A phenylalanine at the very end of the target chain marks one edge of this site, a largely hydrophobic stretch of strands bordered by charged loops. The target is a bacterial outer membrane protein beta-barrel domain-containing protein, and the binder is a 69-residue miniprotein that lay against it with two helices. All structures and outcomes here were computed, and none was measured at the bench.

Target: MNKIFSKASLMATLMTLTTLASAPVMAHSHDTHEDPGMNFSMGLVSDTFFGFAPYVNGSYDLDETKDLTVYGIFWSGGTGQGWGNWAEFGGGVNFDLGDGITLNPQLGFTSGNLLSSSANGPAEMGDGIVPNFTLNVNQEKLEAQVYAGYYAPLRDEGTTSSFLHYWASAGYKFNKLVSAGGHFEHLHGGQQGNRDDVYMWAGPYVQFTDSKGRGFFRVAGGVDLEDTLGNDTFYKMTFGLNF

Starting binder: NEKEEERAMTRLMYAFMISYLRFLIEEERKKGNIGIQERLLLILLKAIEREVELFEEEVEAEDAEEEEE

The predicted pose of the binder on its target:
């Protein structure tokens, strides 16, 4: 009993920490080469639709231009109009393209009852597959990110059909602590019936970054251009913490 | 000075993180979502660690100033 409890508790904690999270968050953590071989981060995304989603990211240097990546996201349906709770995990390879530009193509998998099962049914492993990528730009004055992920069921379509989730942001770094810019985000598809768009958000963001690059806090807000959910506005907060 | 302003802004950032995480943990506790609480607690502990590191840096800076006399 003690061995089982100990091992099960440790394994659950490790899986929580090592399961990769949000690919959409610009990882200033990749700027630190002080820990050769491995980098690890975690954080939280909180927004109007999905509520909040704890996440983890990990990377392992393969060579000077490539890192192996892994991620985990726990989509925790919140007070918003989101699709409930489900988990996503996956990995890929991050390519350093020079000039502070990186591209991280990944393949994810979901577990839950969103894509291939009833909203009231049991959660299932292998609910869906998520080819995705993140493009990051991190230069002296310019920061930008593009994320796109396509969510497709692995079994018969259930609560939600296939959907595309993507965003783009770009901003200006006033100094190493403060940046600001614009955010656009689109959740397309996945609704039953005749609607294609779930939301389309546009608005400014401001970001605060630890003076040593060990963490950040981004707040975005603005309008929902689709008005499909009965809301005219959105907010999105992202926290990131490097180990 | 500039370094003091940098530390103050950074501390404020982590204070907002900590406050929001504590709010979310309490809300999920009321709902009985234990698994989610555990994941939020791990993030909270890391944010607190950063705040402690900032306090230690402030003390080291004050000690260095006193020793220059």
């Amino acid at each position: 009993m003690n061995k089982i409890f100990s091992k099960a508790s440790l394994m659950a904690t490790l899986m929580t920490l090592t399961t990769l999270a949000s690919a959409p968050v610009m990882a200033h953590s990749h700027d630190t080469h002080e820990d050769p071989g491995m980098n690890f981060s975690m954080g939280l995304v909180s927004d109007t639709f999905f509520g909040f989603a704890p996440y983890v990211n990990g990377s392992y240097d393969l060579d000077e231009t490539k890192d192996l990546t892994v991620y985990g996201i726990f989509w925790s349906g919140g007070t918003g109009q989101g699709w409930g709770n489900w988990a996503e995990f996956g990995g890929g390879v991050n390519f350093d393209l020079g000039d502070g530009i990186t591209l991280n193509p990944q393949l994810g998998f979901t577990s839950g009852n969103l894509l291939s099962s009833s909203a009231n049914g049991p959660a299932e492993m292998g609910d869906g597959i998520v080819p995705n990528f993140t493009l990051n730009v991190n230069q002296e004055k310019l920061e930008a990110q593009v994320y796109a992920g396509y969510y497709a069921p692995l079994r018969d379509e259930g609560t939600t059909s296939s959907f595309l989730h993507y965003w783009a942001s770009a901003g200006y770094k006033f100094n190493k602590l403060v940046s600001a810019g614009g955010h656009f985000e689109h959740l397309h598809g996945g609704q039953q019936g005749n609607r294609d768009d779930v939301y389309m958000w546009a608005g400014p963001y401001v970001q605060f970054t630890d003076s040593k690059g060990r963490g950040f806090f981004r707040v975005a807000g603005g309008v929902d251009l689709e008005d499909t959910l009965g809301n005219d506005t959105f907010y999105k907060m992202t926290f990131g913490l490097n180990f | 000075n500039e370094k003091e302003e940098e530390r103050a802004m950074t501390r404020l950032m982590y204070a907002f993180m900590i406050s929001y995480l504590r709010f979310l943990i309490e809300e999920e506790r009321k709902k009985g979502n234990i698994g989610i609480q555990e994941r939020l607690l791990l993030i909270l502990l890391k944010a607190i660690e950063r705040e402690v590191e900032l306090f230690e840096e402030e003390v080291e800076a004050e000690d260095a100033e006193e020793e220059e006399e």

Each round mutated the template, meaning the best design up to that point.

Round 1 introduced T10->E, K46->Y and E53->D, and predicted affinity fell. On helix 1, E10 gained hydrogen bonds to target S211 but put a negative charge beside target D210. On helix 2, Y46 kept target F243 while trading L241 for M42, and the shorter D53 lost the salt bridge to target R214. Charge repulsion and the lost bridge were both plausible costs.

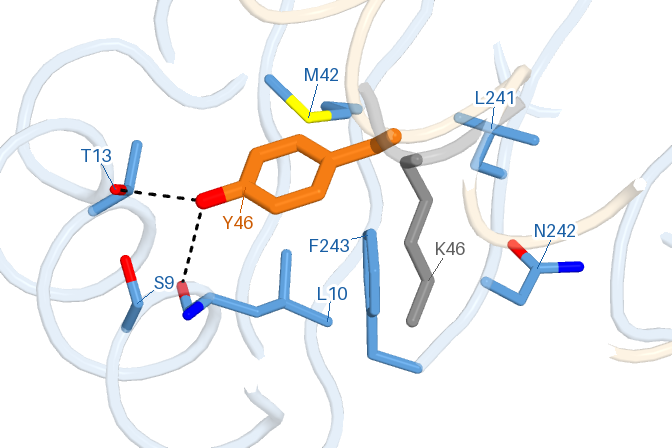
K46->Y near target M42, L241 and F243, with the old side chain gray, the new one orange and target residues blue. Each close-up shows one of several predicted models, with close polar atoms joined by dashes; only those that persist from model to model count as bonds in the text.

Round 2 tried E6->D with M13->D, and modelled affinity was far lower. No reliable pose emerged. Binder E6 had paired with target K176, while M13 had lain against target F208, F216 and F217. An aspartate among those rings would probably be costly to strip of water.

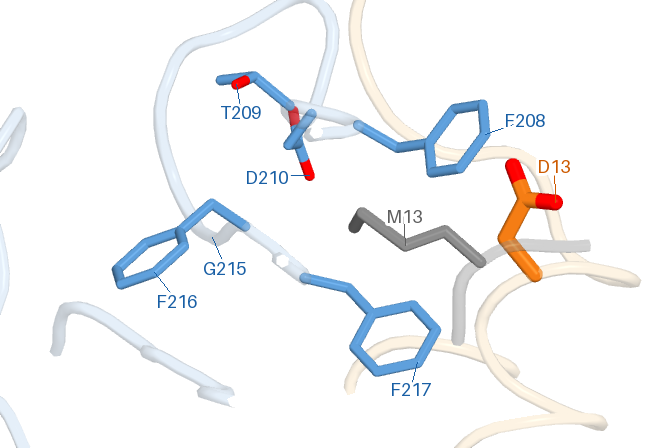
M13->D overlaid on the template's pose, by target F208, D210, F216 and F217.

Round 3 combined L12->F, I43->L and K46->R, predicted to bind more loosely. Binder position 12 made no steady contact either way. L43 kept target M42 and G43 but lost P54, as did binder R39, while R46 added target M42. The leucine's shape may have suited this spot less well.

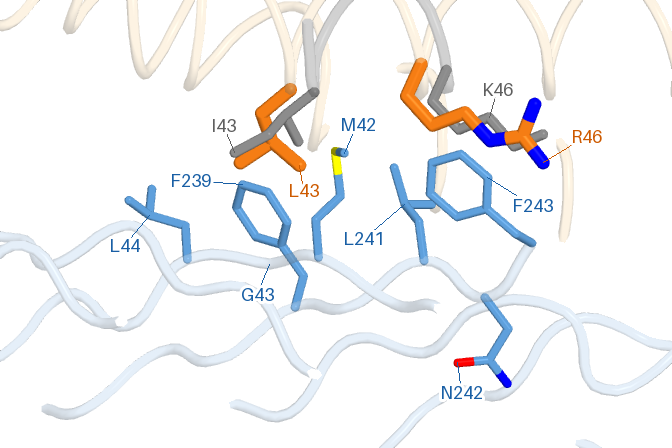
I43->L and K46->R beside target M42, G43, L241 and F243.

In round 4, T10->K, L21->V and R39->A made for a worse binder in the model. K10 added a hydrogen bond to target S211, and binder position 21 only grazed the target before and after. Trimming R39 gave up target F74, and binder M13 lost target T209 and D210. The lost packing may have outweighed the gains.

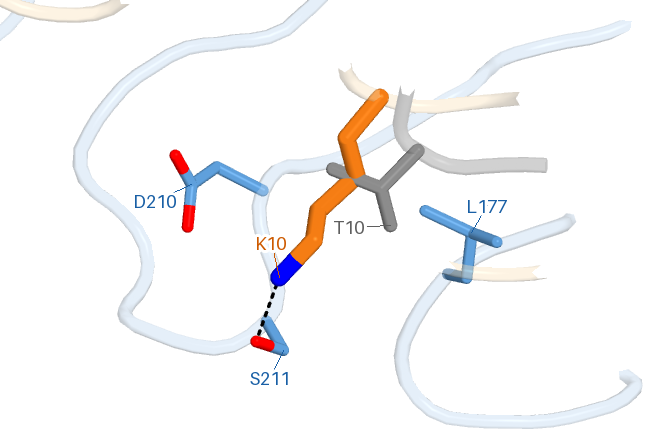
T10->K near target L177, D210 and S211.

Round 5 brought M13->R, Y20->F and E28->I, and predicted affinity dropped sharply, with no convincing placement of the binder. Position 13 again carried a charge where methionine had met aromatic rings. F20 lacked the hydroxyl for bonding to target S46, and I28 replaced a residue resting on target F52. Their effects could not be separated.

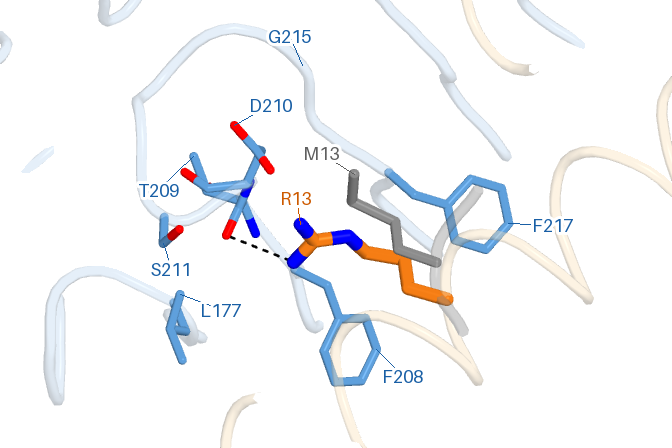
M13->R among target F208, D210 and F217.

The round 6 variant, E38->K with K46->E, had much lower computed affinity and no dependable pose. Binder E38 had made no steady contact, so suspicion fell on position 46. Lysine had lain along target L241 and F243, and a glutamate might be repelled by the target's terminal carboxylate there.

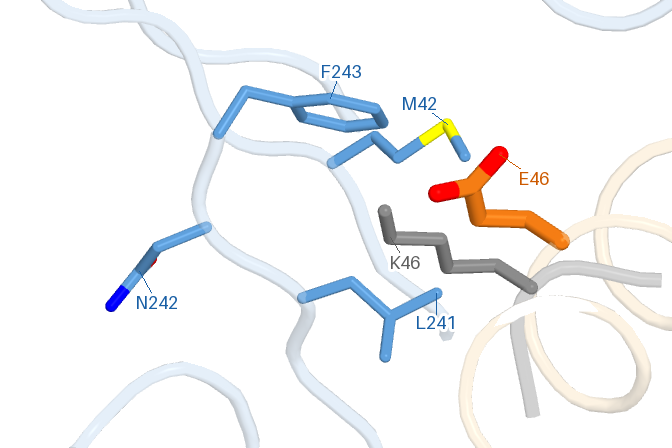
K46->E beside target L241, N242 and F243.

Round 7 paired L24->I with R50->K, predicted to be on par with the template, which stayed. I24 still touched target F52. K50 preserved both the packing against target R214 and the hydrogen bond to the target's N242 backbone, as might be expected of a conservative swap.

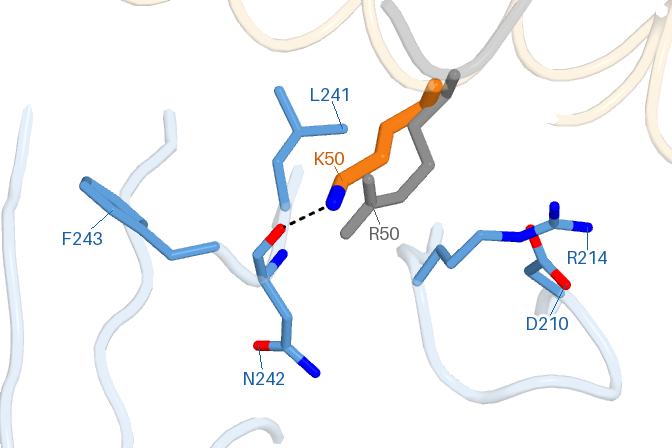
R50->K near target R214, L241 and N242.

In round 8, I36->M and F55->K made for a far better predicted binder, which became the template. The longer, flexible M36 reached target P54 as well as F52. Elsewhere, binder F16 gained target M237 and binder L24 gained target L44. Position 55 had no steady contact before or after, though replacing a possibly exposed phenylalanine with lysine could have favored the binder's fold or orientation. The contacts alone hardly explained so large a gain.

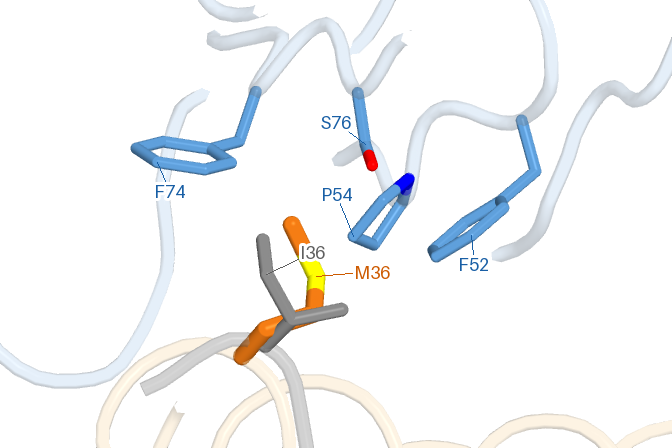
I36->M beside target F52, P54, F74 and S76.

Round 9 introduced M9->F and K46->R, and predicted affinity declined. R46 kept its packing and added a hydrogen bond to the target's N242 backbone. F9, however, lost all of methionine's contacts with target L177, V178 and F208. The rigid ring, apparently a poor fit there, was the likelier cause.

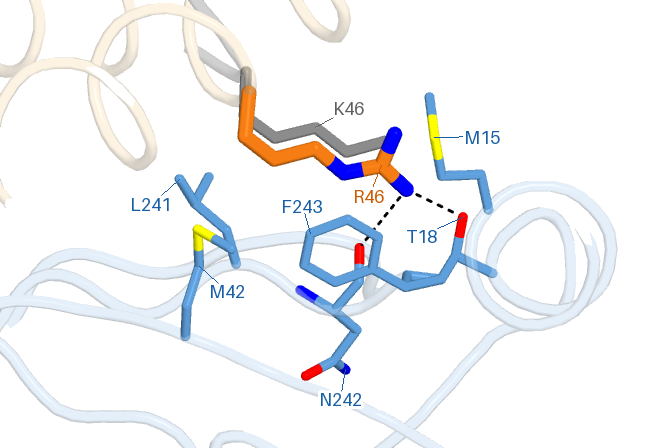
K46->R near target M42, L241, N242 and F243.

With I43->F and K46->E in round 10, modelled affinity was far below the template's. The bulky F43 left target M42 and P54 for L44, F239 and L241. E46 still lay against target L241 and F243, but without a positive charge. Both variants carrying this glutamate had now fared badly, though each had a second mutation.

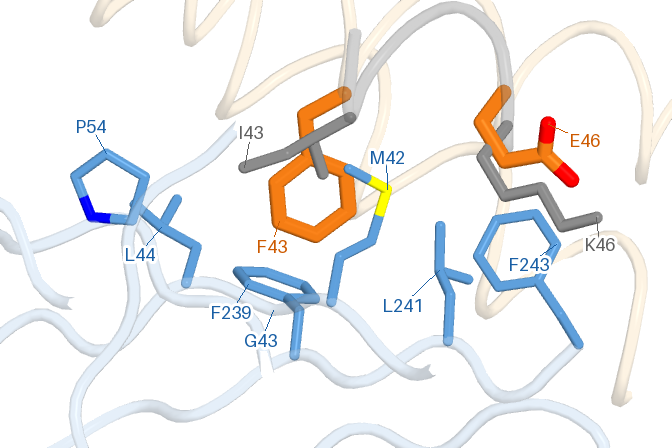
I43->F and K46->E among target M42, P54, F239, L241 and F243.

Round 11 combined L21->Y and M36->E, predicted to bind much more loosely. Binder L21 had rested on target F239, whereas Y21 spread across more of the sheet and hydrogen-bonded to the target backbone at L44 and M237. E36 lost target F52 and P54, and the pose shifted, pulling binder M9 off target F208 and binder Y20 off target L44. The tyrosine may have won its contacts by displacing its neighbors.

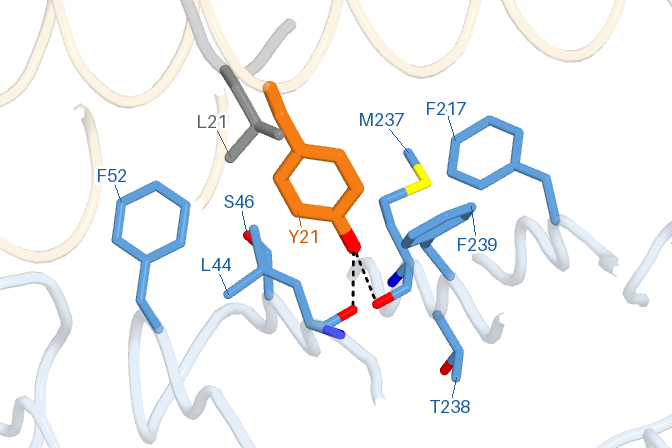
L21->Y near target L44, F217, M237 and F239, with the old binder laid onto the new pose.

In round 12, M17->Q, M36->G and R50->K left predicted binding about unchanged, and the template stayed. Q17 gave up packing on target F216 and F217 but kept F239 and hydrogen-bonded to the F216 backbone. K50 still met target R214 and N242. G36 made no steady contact, so either M36's packing was dispensable or other changes compensated, such as binder A47 reaching target L241.

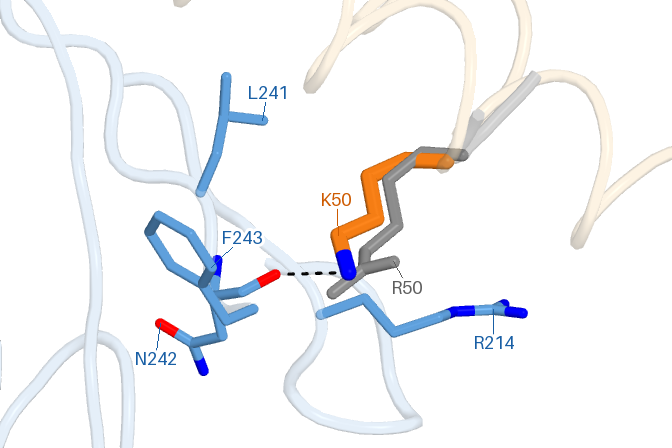
R50->K beside target R214, L241, N242 and F243.

Round 13 introduced M13->F, L24->M and E57->A, and computed affinity fell steeply, leaving no trustworthy pose. Phenylalanine may have been too bulky for M13's place among the target's rings. But binder L24 had also covered target L44 and F52, and A57 could not form E57's salt bridges to target K212 and R214, so the blame stayed open.

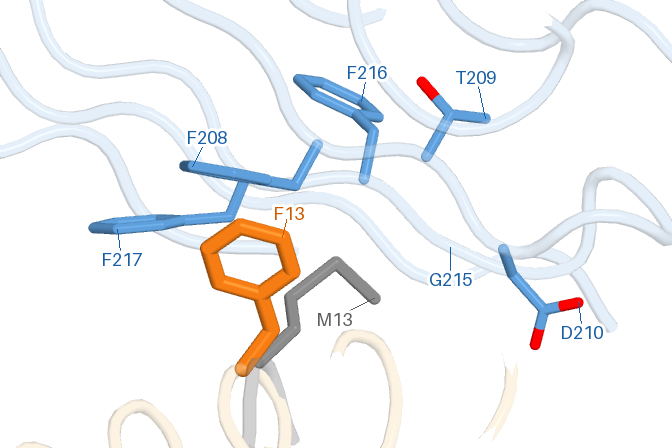
M13->F overlaid on the template's pose, by target F208, F216 and F217.

Round 14 tried Y14->E with L42->E, and predicted affinity was much lower, again without a reliable pose. Binder Y14 had hydrogen-bonded to target D210 and the G215 backbone while leaning on target L241. Glutamate would remove the ring and probably repel D210. Binder L42, which had touched target L17, also became charged.

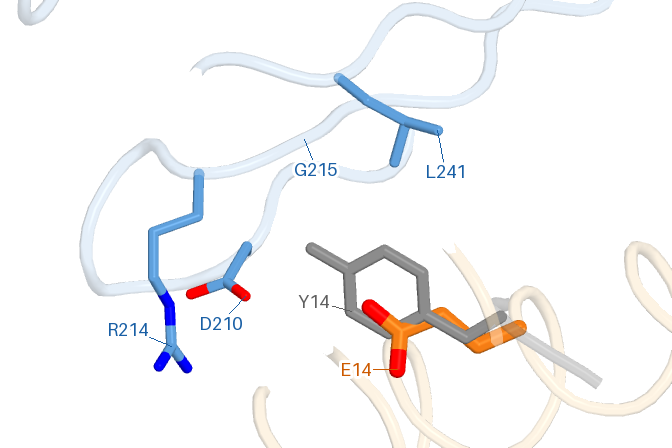
Y14->E overlaid on the template's pose, by target D210, G215 and L241.

Round 15 combined E6->R, Y14->L and L24->M, predicted to bind far more loosely. The model found no convincing arrangement. Binder E6 had rested on target L177, and arginine reversed its charge near target K176. Leucine at binder position 14 kept some hydrophobic bulk but could not make the tyrosine's side-chain hydrogen bonds. L24->M, shared with round 13, remained a suspect too.

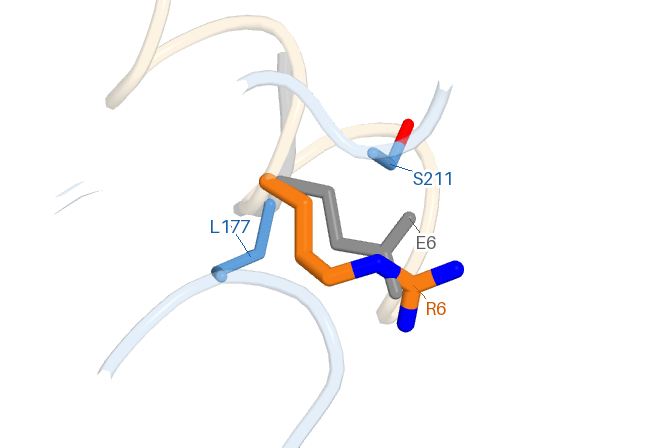
E6->R overlaid on the template's pose, by target L177 and S211.

In round 16, M17->E, I43->R and R50->K made for a far worse predicted binder with no settled pose. K50 had appeared in two neutral variants, which pointed toward the other mutations. They put charges where binder M17 had met target F216, F217 and F239, and where binder I43 had met target M42, G43 and P54.

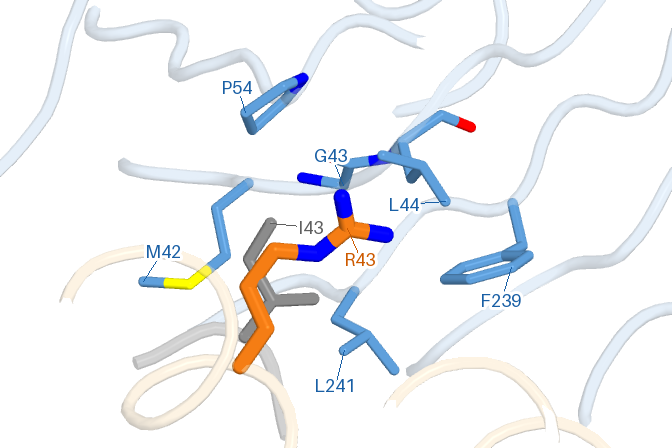
I43->R overlaid on the template's pose, by target M42, G43, P54 and F239.

Round 17 introduced M17->I, K46->R and R50->L, and predicted affinity improved, making this the template. I17 kept target F217 and F239 while releasing F216. L50 lay against target R214 and L241, removing a positive charge from beside R214 at the cost of R50's backbone hydrogen bonds. R46 supplied one of those, to target N242, so the two mutations may have complemented each other. R46 had also appeared in two losing variants and could not be credited alone.

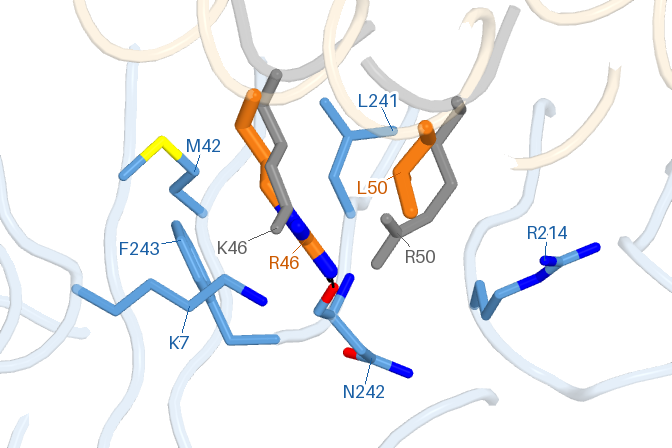
K46->R and R50->L near target R214, L241, N242 and F243.

Round 18 paired E6->Q with L21->D, and modelled affinity was far lower, with no dependable pose. Q6 was a mild change beside target L177, although it removed a charge. D21 put a carboxylate where leucine had touched target F239, which seemed the likelier problem.

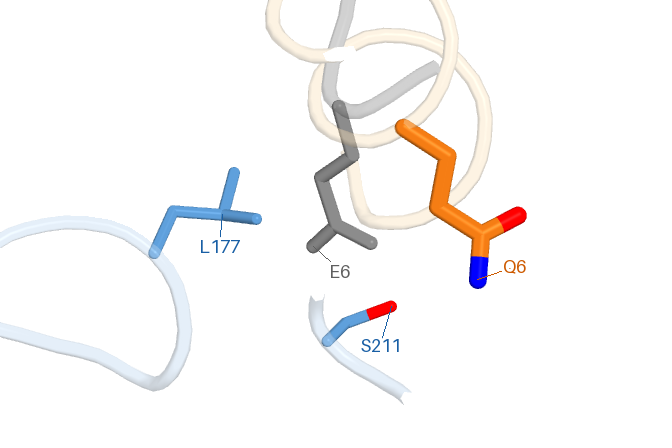
E6->Q overlaid on the template's pose, by target L177 and S211.

The best design overall came from round 17 and carried M17->I, I36->M, K46->R, R50->L and F55->K. It was predicted to bind far better than the starting design, with a confidently modelled interface.

Final binder: NEKEEERAMTRLMYAFIISYLRFLIEEERKKGNIGMQERLLLILLRAIELEVELKEEEVEAEDAEEEEE

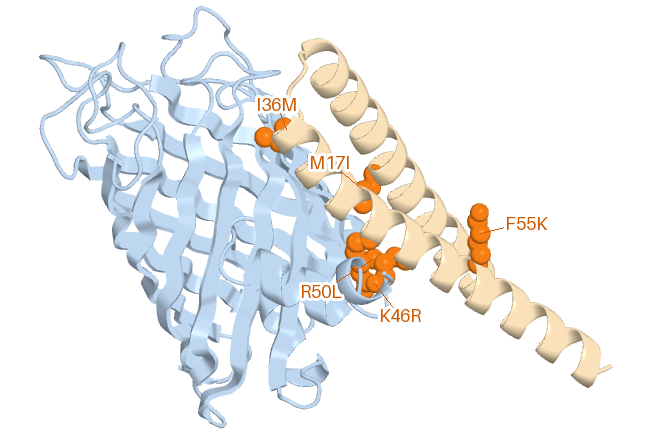
The final complex, with the target pale blue, the binder pale orange and side chains that differ from the start as orange spheres.

The predictions favored a hydrophobic core with polar residues at its edges, though no mutation was tested alone. On helix 1, they favored flexible methionines at 9 and 13 against target L177, F208 and F217, and aliphatic residues at 17 and 21 against target F239. Tyrosines at 14 and 20 combined packing with hydrogen bonds to target D210 and S46.

On helix 2, the favored pattern was isoleucine at 43 over target M42 and P54, and a long positive side chain at 46 by target F243, with leucine at 50 accompanying arginine there. Glutamates at 53 and 57 paired with the target's basic K212 and R214 loop. Methionine at 36 and lysine at 55 came with the largest gain, although glycine at 36 was tolerated in one combination.

The predictions argued against charges at binder positions 13, 17, 21 and 43, acids at 10, 14 and 46, and aromatic rings at 9, 13, 21 and 43.